# Nanobody design against a Pseudomonas DUF1987 domain-containing protein

The target is a DUF1987 domain-containing protein from Pseudomonas.

Target sequence: MDNFYIDATATSPEVDFRFDQHLLSIKGESYPENAAAFYAPIVQQLRGFLESCKEVRITTNIALAYFNSSSTKMLFSIFDALDRSAQAGNHIEVNWYHDEEDETIFEFGEELKADFTSIIFNDHPITT

Starting nanobody, numbered sequentially along the chain: QVQLVESGGGLVQAGGSLRLSCAASRRISGLHGMAWFRQAPGKEREFVAKIIISYDFTTYGDSVKGRFTISRDKGKNTVYLQMDSLKPEDTAVYYCAAATGRGSYYDLELYDYWGQGTQVTVSS

Structure prediction before any mutation:
């Protein structure tokens, strides 16, 4: 399966899925005008890759400085796919990066951790 | 209070380069991001580039991507805009802006602090 890349824009994050290295990344900000349209191919690629994985280790790095409410629904879809893969026997590690003073992003990360219990969720406050 | 001070503007030939600087008169508490905007006569203020301080993330407007680079001095509330391959269409007043809140960085109301602007003129 080919690696999948989307360059960042002023309103949407960089997506860098290095499937050959089992290394997934979403970085930037997320407030696309149509979150469903932006995330649909991303979720499709992610699900396709995860279905091909058997007892592998996958690392996902997520660093979003801001995301709107429609993006939060898409993040739940991404985490649901990761959690289902973990339940199927893969080792899924998620690194959640946020400004240490951003309580909103931290608290959303805690909601994801509570809802998706099969993944290994690591909180990464960024100190400055 | 806090004032943002731009410098480095001027007259340059097409294809040339300029480097703009923006410094805060004193430290901005809770600074989240800094951005450059520009305004040509008779046009609306246009997003050019931004940097999100904690993450060191940068993004660019479509018309400048690949030609302009935003950067900052770590530990300082100072940002730079390196402008390469300048075109006559880049002629504008360039404004520095700073935000302490989070949101859509192209939204002008997000920005708490604005500079006075520096003129950039690109001759053909």
């Amino acid at each position: 399966m080919d690696n999948f890349y989307i360059d960042a824009t002023a309103t949407s994050p960089e997506v860098d899925f290095r499937f050959d290295q089992h290394l997934l990344s979403i970085k930037g900000e997320s407030y696309p005008e149509n979150a469903a349209a932006f995330y649909a191919p991303i979720v499709q690629q992610l699900r396709g890759f995860l279905e091909s994985c058997k007892e592998v280790r996958i690392t996902t790095n997520i660093a979003l400085a801001y995301f709107n409410s429609s993006s939060t629904k898409m993040l739940f879809s991404i985490f649901d796919a990761l959690d289902r893969s973990a339940q199927a026997g893969n080792h899924i590690e998620v690194n959640w990066y946020h400004d240490e003073e951003d309580e909103t992003i931290f608290e959303f990360g805690e909601e994801l951790k509570a809802d998706f219990t099969s993944i290994i969720f690591n909180d990464h406050p960024i100190t400055t | 209070q806090v004032q943002l001070v731009e410098s480095g503007g001027g007259l340059v030939q097409a294809g040339g380069s300029l480097r703009l600087s923006c410094a805060a008169s004193r430290r901005i508490s809770g600074l989240h991001g800094m951005a450059w905007f520009r305004q040509a006569p008779g046009k609306e203020r246009e997003f050019v580039a931004k940097i999100i301080i904690s993450y060191d993330f940068t993004t660019y407007g479509d018309s400048v991507k690949g030609r302009f680079t935003i950067s900052r001095d770590k530990g300082k509330n100072t940002v730079y805009l390196q402008m390469d391959s300048l075109k006559p269409e880049d002629t504008a007043v360039y404004y520095c802006a700073a935000a302490t809140g989070r949101g859509s960085y192209y939204d002008l109301e997000l920005y708490d602090y604005w500079g006075q602007g520096t003129q950039v003129t690109v001759s053909s």

All structures and changes in binding described here are computed predictions, not measurements.

Round 1. Judged against the starting design, which is the first reference, K50W with R102Y confers greatly diminished predicted binding. In the reference, the binder's Lys50 in CDR2 forms a salt bridge with target Glu29 and hydrogen bonds to Tyr31 and the Ala10 backbone. Binder Arg102 in CDR3 pairs with target Asp99 and Asp102. The variant cannot be placed reliably on the target. Trading positive charges for bulky rings beside acidic residues is a plausible cause, though the two mutations cannot be separated. Both are dropped.

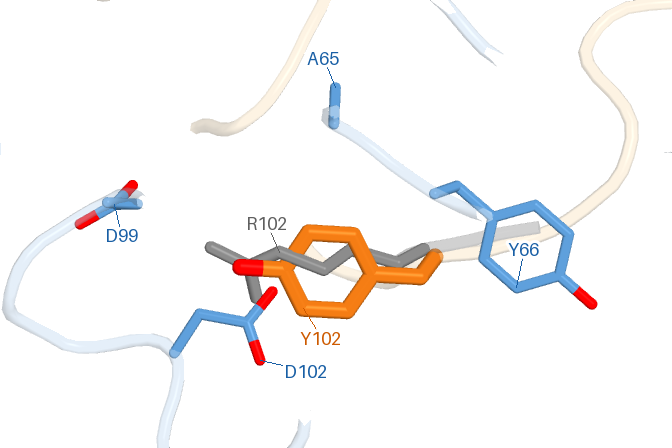
R102Y, laid onto the reference pose near target Ala65, Tyr66, Asp99 and Asp102, with the old side chain gray, the new one orange and the target residues blue. Throughout, dashed lines are the polar contacts of just the one model drawn; the text goes by what most predictions agree on, which may be fewer bonds.

Round 2. The mutation is S54A, and predicted affinity for the target improves. Binder Ser54 in CDR2 hydrogen bonds to target Asp99, while alanine simply rests against it, so that bond appears dispensable. Binder Tyr55 gains contact with target Asp99 and loses Ala63, and the backbone of binder Tyr105 gains a hydrogen bond to target Glu29. The smaller side chain may let the loop settle more comfortably. S54A enters the reference.

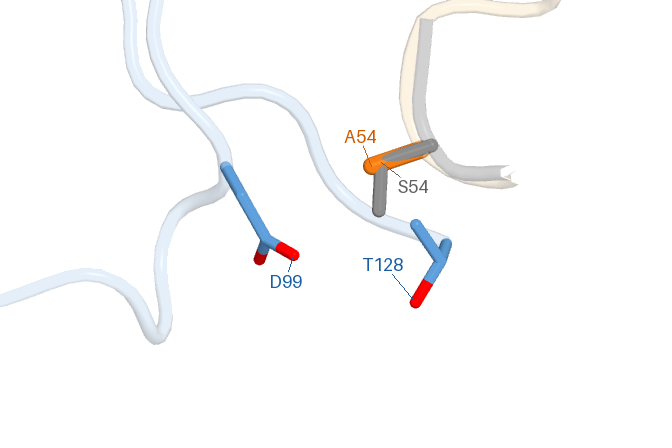
S54A with target Asp99 and Thr128.

Round 3. The predicted affinity of the I52L and Y105V variant, set against the reference, comes out about even. In CDR2, leucine keeps the isoleucine's contacts with target Glu29 and Ala65 and adds Gly28. In CDR3, residue 105 leaves target Glu29 and makes its backbone hydrogen bond to Tyr31 instead. Binder His32 picks up target Glu29 and Ala65, but the losses include the bond from binder Lys50 to target Ala10. Gains and losses may cancel, and neither mutation is kept.

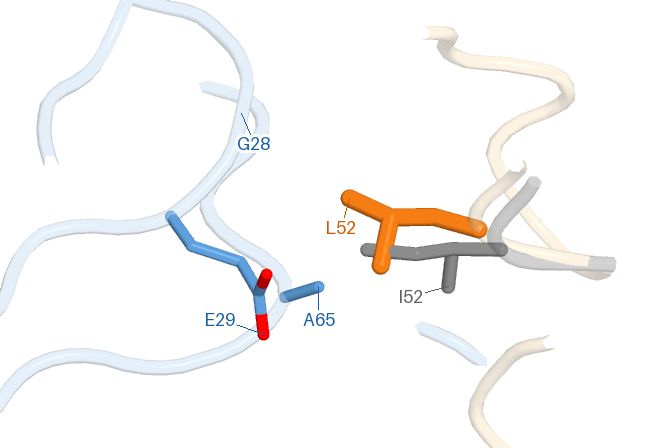
I52L with target Gly28, Glu29 and Ala65.

Round 4. Versus the reference, the G101K and G103R variant is predicted to bind better. Neither CDR3 glycine has much contact with the target. The new Lys101 forms salt bridges with target Asp99 and Glu101, and Arg103 hydrogen bonds through its backbone to target Thr104. The pose also shifts: binder His32 meets target Glu29 and Ala65, while binder Lys65 loses its bond to the target's Ala8 backbone. Positive charge beside an acidic loop is a likely benefit, but neither mutation can be credited alone. Both are carried forward.

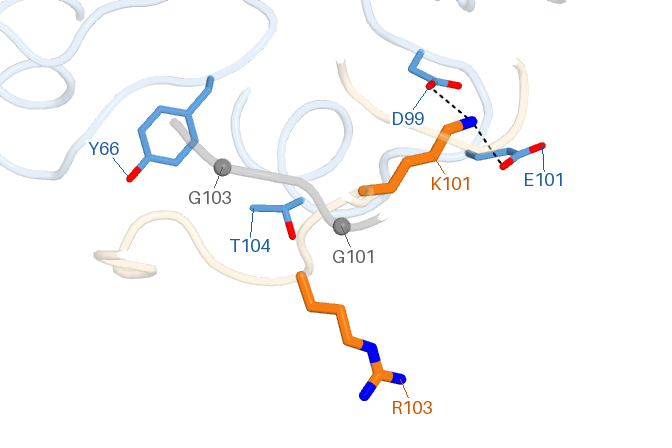
G101K and G103R with target Tyr66, Asp99, Glu101 and Thr104.

Round 5. The Y55R and S104D mutations seem to hurt predicted binding badly. Binder Tyr55 in CDR2 lies against target Ala63, Leu64, Ala65, His98 and Ile126, and hydrogen bonds to the backbone of Leu64 and Asp99. Binder Ser104 only grazes the target. No dependable pose emerges for the variant. Arginine is probably a poor substitute for a ring on this largely nonpolar patch, and the aspartate may also be unwelcome near an acidic surface. The reference stands.

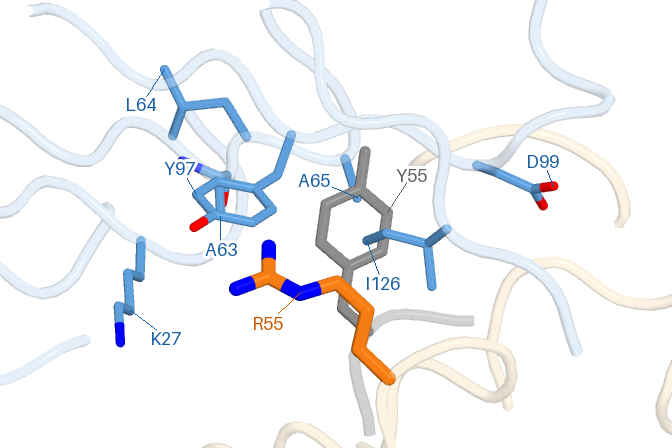
Y55R, laid onto the reference pose among target residues including Ala63, Leu64, Ala65, Asp99 and Ile126.

Round 6. Judged against the reference, K50Q with L110I confers much weaker predicted binding. Glutamine at binder position 50 reduces the salt bridge with target Glu29 to a hydrogen bond and gives up Ala10. In CDR3, Leu110 touches target Tyr31, whereas isoleucine finds no lasting partner. Binder Phe57 and Thr59 also lose target Ala8. Together with round 1, this suggests that Lys50 matters, although the lost Tyr31 contact may contribute. Neither mutation is kept.

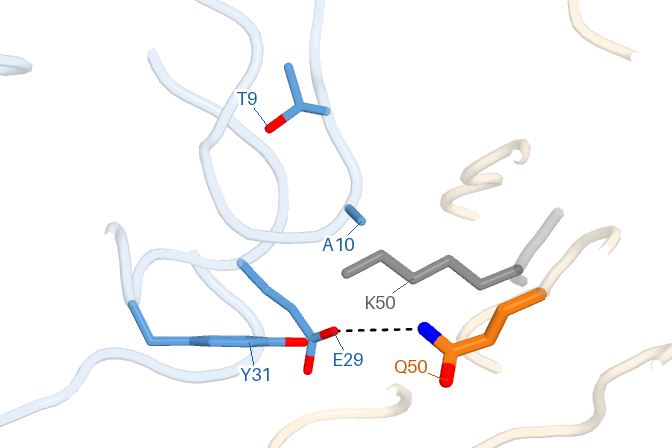
K50Q with target Thr9, Ala10, Glu29 and Tyr31.

Round 7. The mutation is F57Q, and computed affinity worsens. Binder Phe57 in CDR2 covers target Ala8, Lys27 and Gly28. Glutamine stays against Lys27 and hydrogen bonds to the backbone of Lys27 and Gly28, but no longer reaches Ala8. Nearby, binder Tyr55 loses target His98 and its bond to Asp99. New hydrogen bonds appear elsewhere too, yet they do not compensate, which suggests that the ring's broad nonpolar contact is worth more here. Phe57 stays.

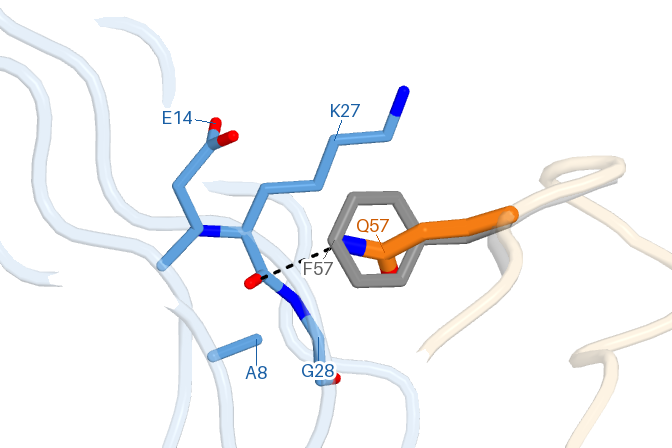
F57Q with target Ala8, Glu14, Lys27 and Gly28.

Round 8. The modelled affinity of the I52L and Y105R variant, set against the reference, comes out ahead. Binder Leu52 meets the same target residues as isoleucine does in this pose: Gly28, Glu29 and Ala65. Binder Tyr105 touches target Phe67 and bonds through its backbone to Tyr66, while arginine lies against target Thr104 instead. Binder Tyr55 loses its bond to target Leu64. These contacts do not explain the gain, though a subtly better leucine fit or the added positive charge might. Both mutations join the reference.

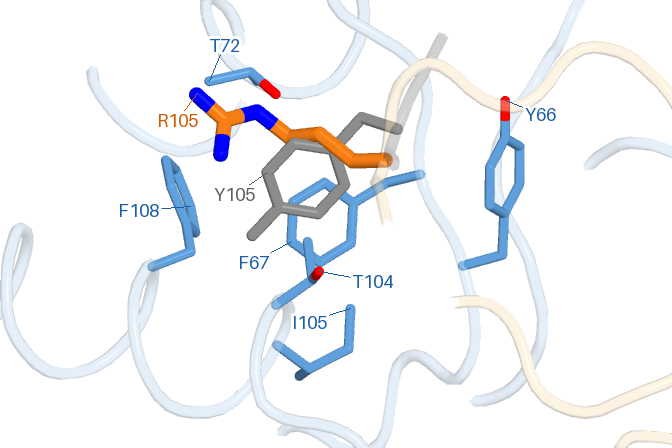
Y105R with target Tyr66, Phe67, Thr72, Thr104, Ile105 and Phe108.

Round 9. Versus the reference, the L52I and K101E variant is predicted to bind worse. Restoring isoleucine leaves the partners of binder residue 52 unchanged. Glutamate at binder position 101 loses the salt bridges to target Asp99 and Glu101 and puts a negative charge close to the latter. Binder Arg103 gains a salt bridge with target Glu29, without rescuing the variant. Charge reversal is the more visible explanation, but the loss of leucine may also count. Both mutations are dropped.

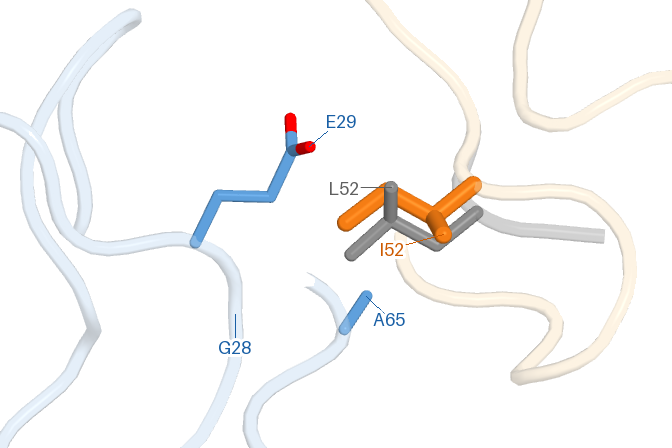
L52I with target Gly28, Glu29 and Ala65.

Round 10. The L52E and S104K mutations seem to do great harm to predicted binding. Binder Glu52 still sits against target Gly28, Glu29 and Ala65, so its carboxylate is now beside that of Glu29. Binder Ser104 has a backbone hydrogen bond to target Thr104, whereas lysine only brushes Tyr66. Binder Tyr55 also loses its bond to target Asp99. Repulsion within a close-fitting site is a likely cause, with an unknown share from S104K. The reference is unchanged.

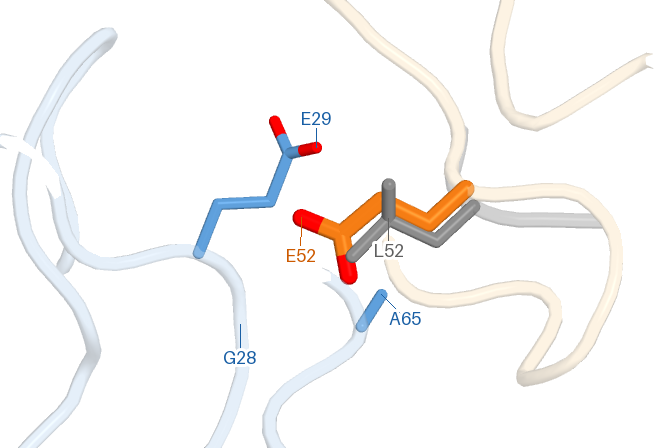
L52E with target Gly28, Glu29 and Ala65.

Round 11. Judged against the reference, H32R with D107R confers essentially no change in predicted binding. In CDR1, arginine turns the histidine's hydrogen bond with target Glu29 into a salt bridge, keeps Ala65 and adds Tyr66. In CDR3, residue 107 loses its backbone hydrogen bond to target Tyr66 and finds no stable replacement. The effects may offset each other, or both may be small. Extra positive charge is evidently not enough in itself, and neither mutation is kept.

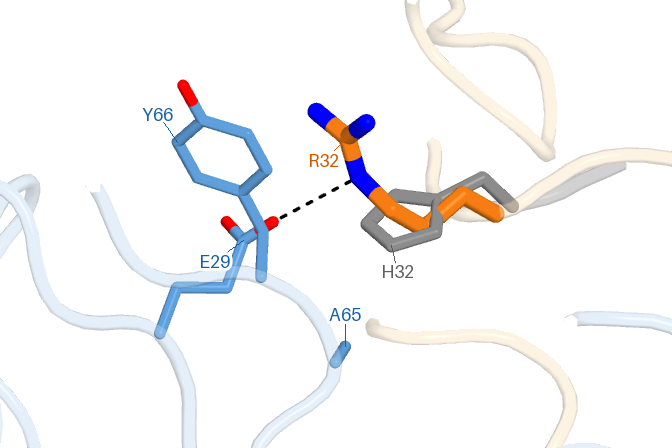
H32R with target Glu29, Ala65 and Tyr66.

Round 12. The mutation is R105Y, and predicted affinity is about maintained. Binder residue 105 exchanges contact with target Thr104 for contact with Tyr66. Since this undoes only one mutation from round 8, it suggests that the arginine is not essential to that gain and that Leu52 contributes. The inference is tentative, because I52L brings no net gain alongside Y105V in round 3, before the pose shifts. The reference retains Arg105.

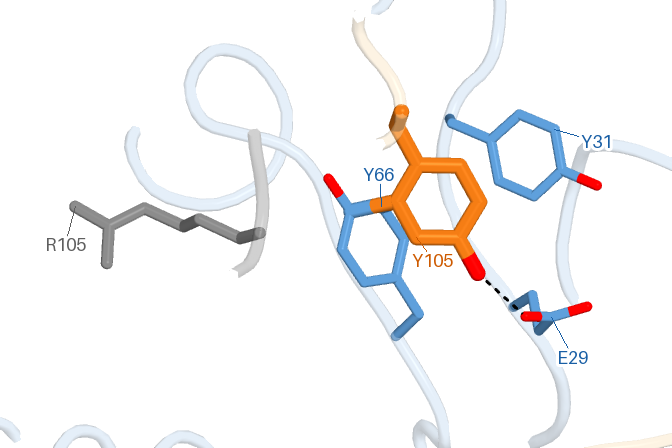
R105Y, with the old binder laid onto the new pose, near target Glu29, Tyr31 and Tyr66.

Round 13. The computed affinity of the L52Y and Y55E variant, set against the reference, comes out far behind. Its position on the target is too uncertain to show new contacts. Tyrosine may be too large for the space that binder Leu52 fills over target Gly28, Glu29 and Ala65. Glutamate at binder position 55 removes the ring from its nonpolar patch and would bring a negative charge near target Asp99. Either could account for the result, and both are dropped.

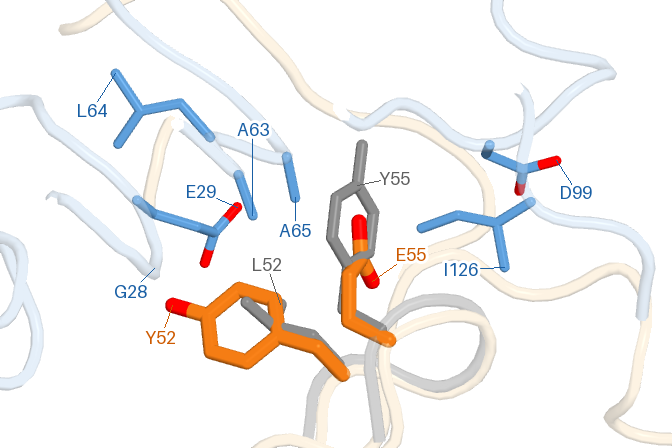
L52Y and Y55E, laid onto the reference pose near target Gly28, Glu29, Ala63, Leu64, Ala65, Asp99 and Ile126.

Round 14. Versus the reference, the R103K variant is predicted to bind about equally well. Binder Arg103 has only marginal contact with target Thr104, and lysine makes a backbone hydrogen bond to the same residue. The charge is conserved and the bond needs no particular side chain, which fits the two being interchangeable here. Arg103 stays.

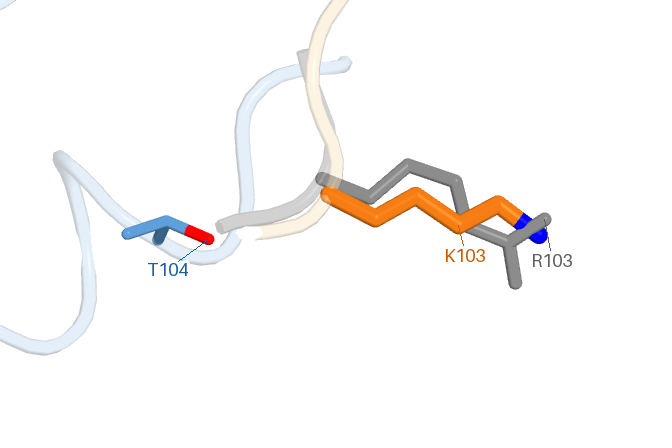
R103K with target Thr104.

Round 15. The R102V and R105Y mutations seem to do next to nothing to predicted binding. Binder Arg102 leans on target Tyr66 and binder Arg105 on target Thr104, while neither replacement holds a lasting contact. Arg102 no longer has the salt bridges it makes in the starting design, which may explain why it can be spared in this pose. The reference stands.

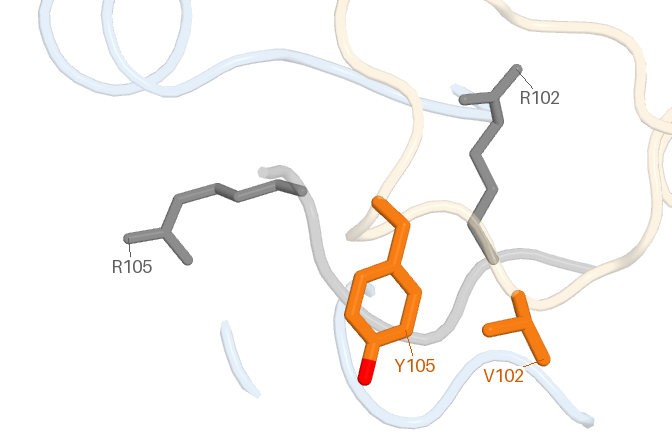
R102V and R105Y, with the old binder laid onto the new pose and no target residue close enough to draw.

Round 16. Judged against the reference, K50Q with R105V confers diminished predicted binding. As in round 6, binder Gln50 keeps only a hydrogen bond to target Glu29, losing the salt bridge and its hold on Ala10. Binder Val105 leaves target Thr104 and just skims Tyr66. Position 105 tolerates change in other rounds, including valine in round 3, so the loss of Lys50 is the likelier cause. Neither mutation is kept.

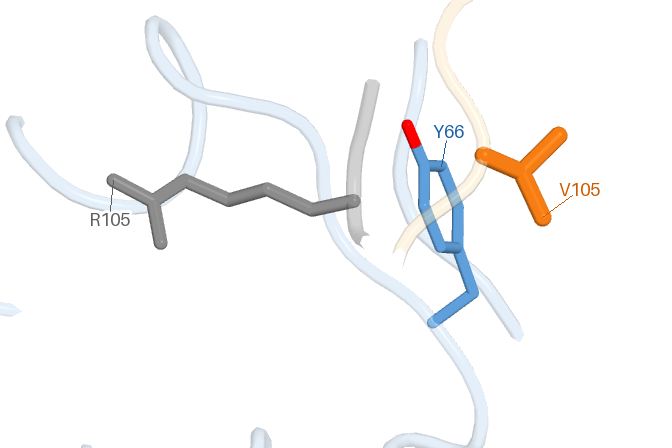
R105V, with the old binder laid onto the new pose, near target Tyr66.

Round 17. The mutations are R102G and Y106V, and expected affinity stays about level. Glycine removes the contact between binder residue 102 and target Tyr66. Binder Tyr106 has no consistent partner, and valine comes only to the edge of target Tyr66. In agreement with round 15, these CDR3 side chains appear to contribute little. The reference is unchanged.

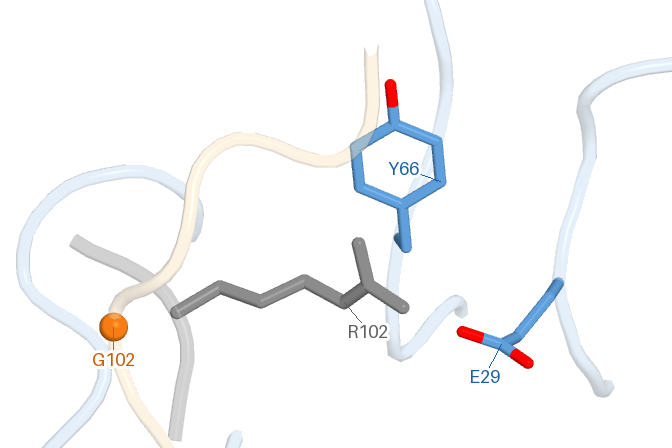
R102G with target Glu29 and Tyr66.

The best design overall is the one from round 8, which carries I52L, S54A, G101K, G103R and Y105R. It is predicted to bind far better than the starting nanobody, and its interface is modelled with confidence.

Final sequence: QVQLVESGGGLVQAGGSLRLSCAASRRISGLHGMAWFRQAPGKEREFVAKILIAYDFTTYGDSVKGRFTISRDKGKNTVYLQMDSLKPEDTAVYYCAAATKRRSRYDLELYDYWGQGTQVTVSS

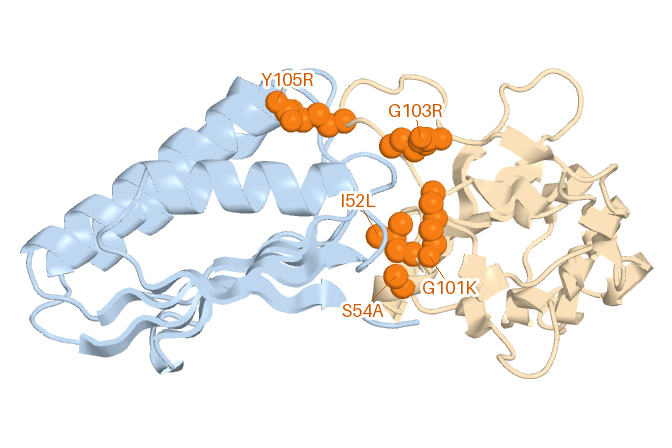
The whole final complex, with the target pale blue, the binder pale orange and the side chains that differ from the start shown as orange spheres.

The predictions favor a binder anchored through CDR2. Position 50 suits a lysine that reaches target Glu29 and the Ala10 backbone. Position 52 suits a medium aliphatic side chain, perhaps leucine over isoleucine, against target Gly28, Glu29 and Ala65. At position 54, alanine is preferred to serine beside target Asp99. Aromatic rings are favored at Tyr55, on the target patch of Ala63, Leu64, Ala65, His98 and Ile126, and at Phe57, over target Ala8, Lys27 and Gly28. Of these preferences, only those at 54 and 57 rest on single mutations; the others are inferred from pairs.

In CDR3, the predictions favor lysine at 101, facing target Asp99 and Glu101, accompanied by arginine or lysine at 103. Binder positions 102, 105 and 106 tolerate the substitutions tried on the final design. The changes to avoid are those seen in variants with weaker predicted binding: removing the charge at 50, putting a bulky ring at 52, placing acidic residues at 52, 55 or 101, and exchanging the rings at 55 or 57 for polar side chains, even ones that offer new hydrogen bonds.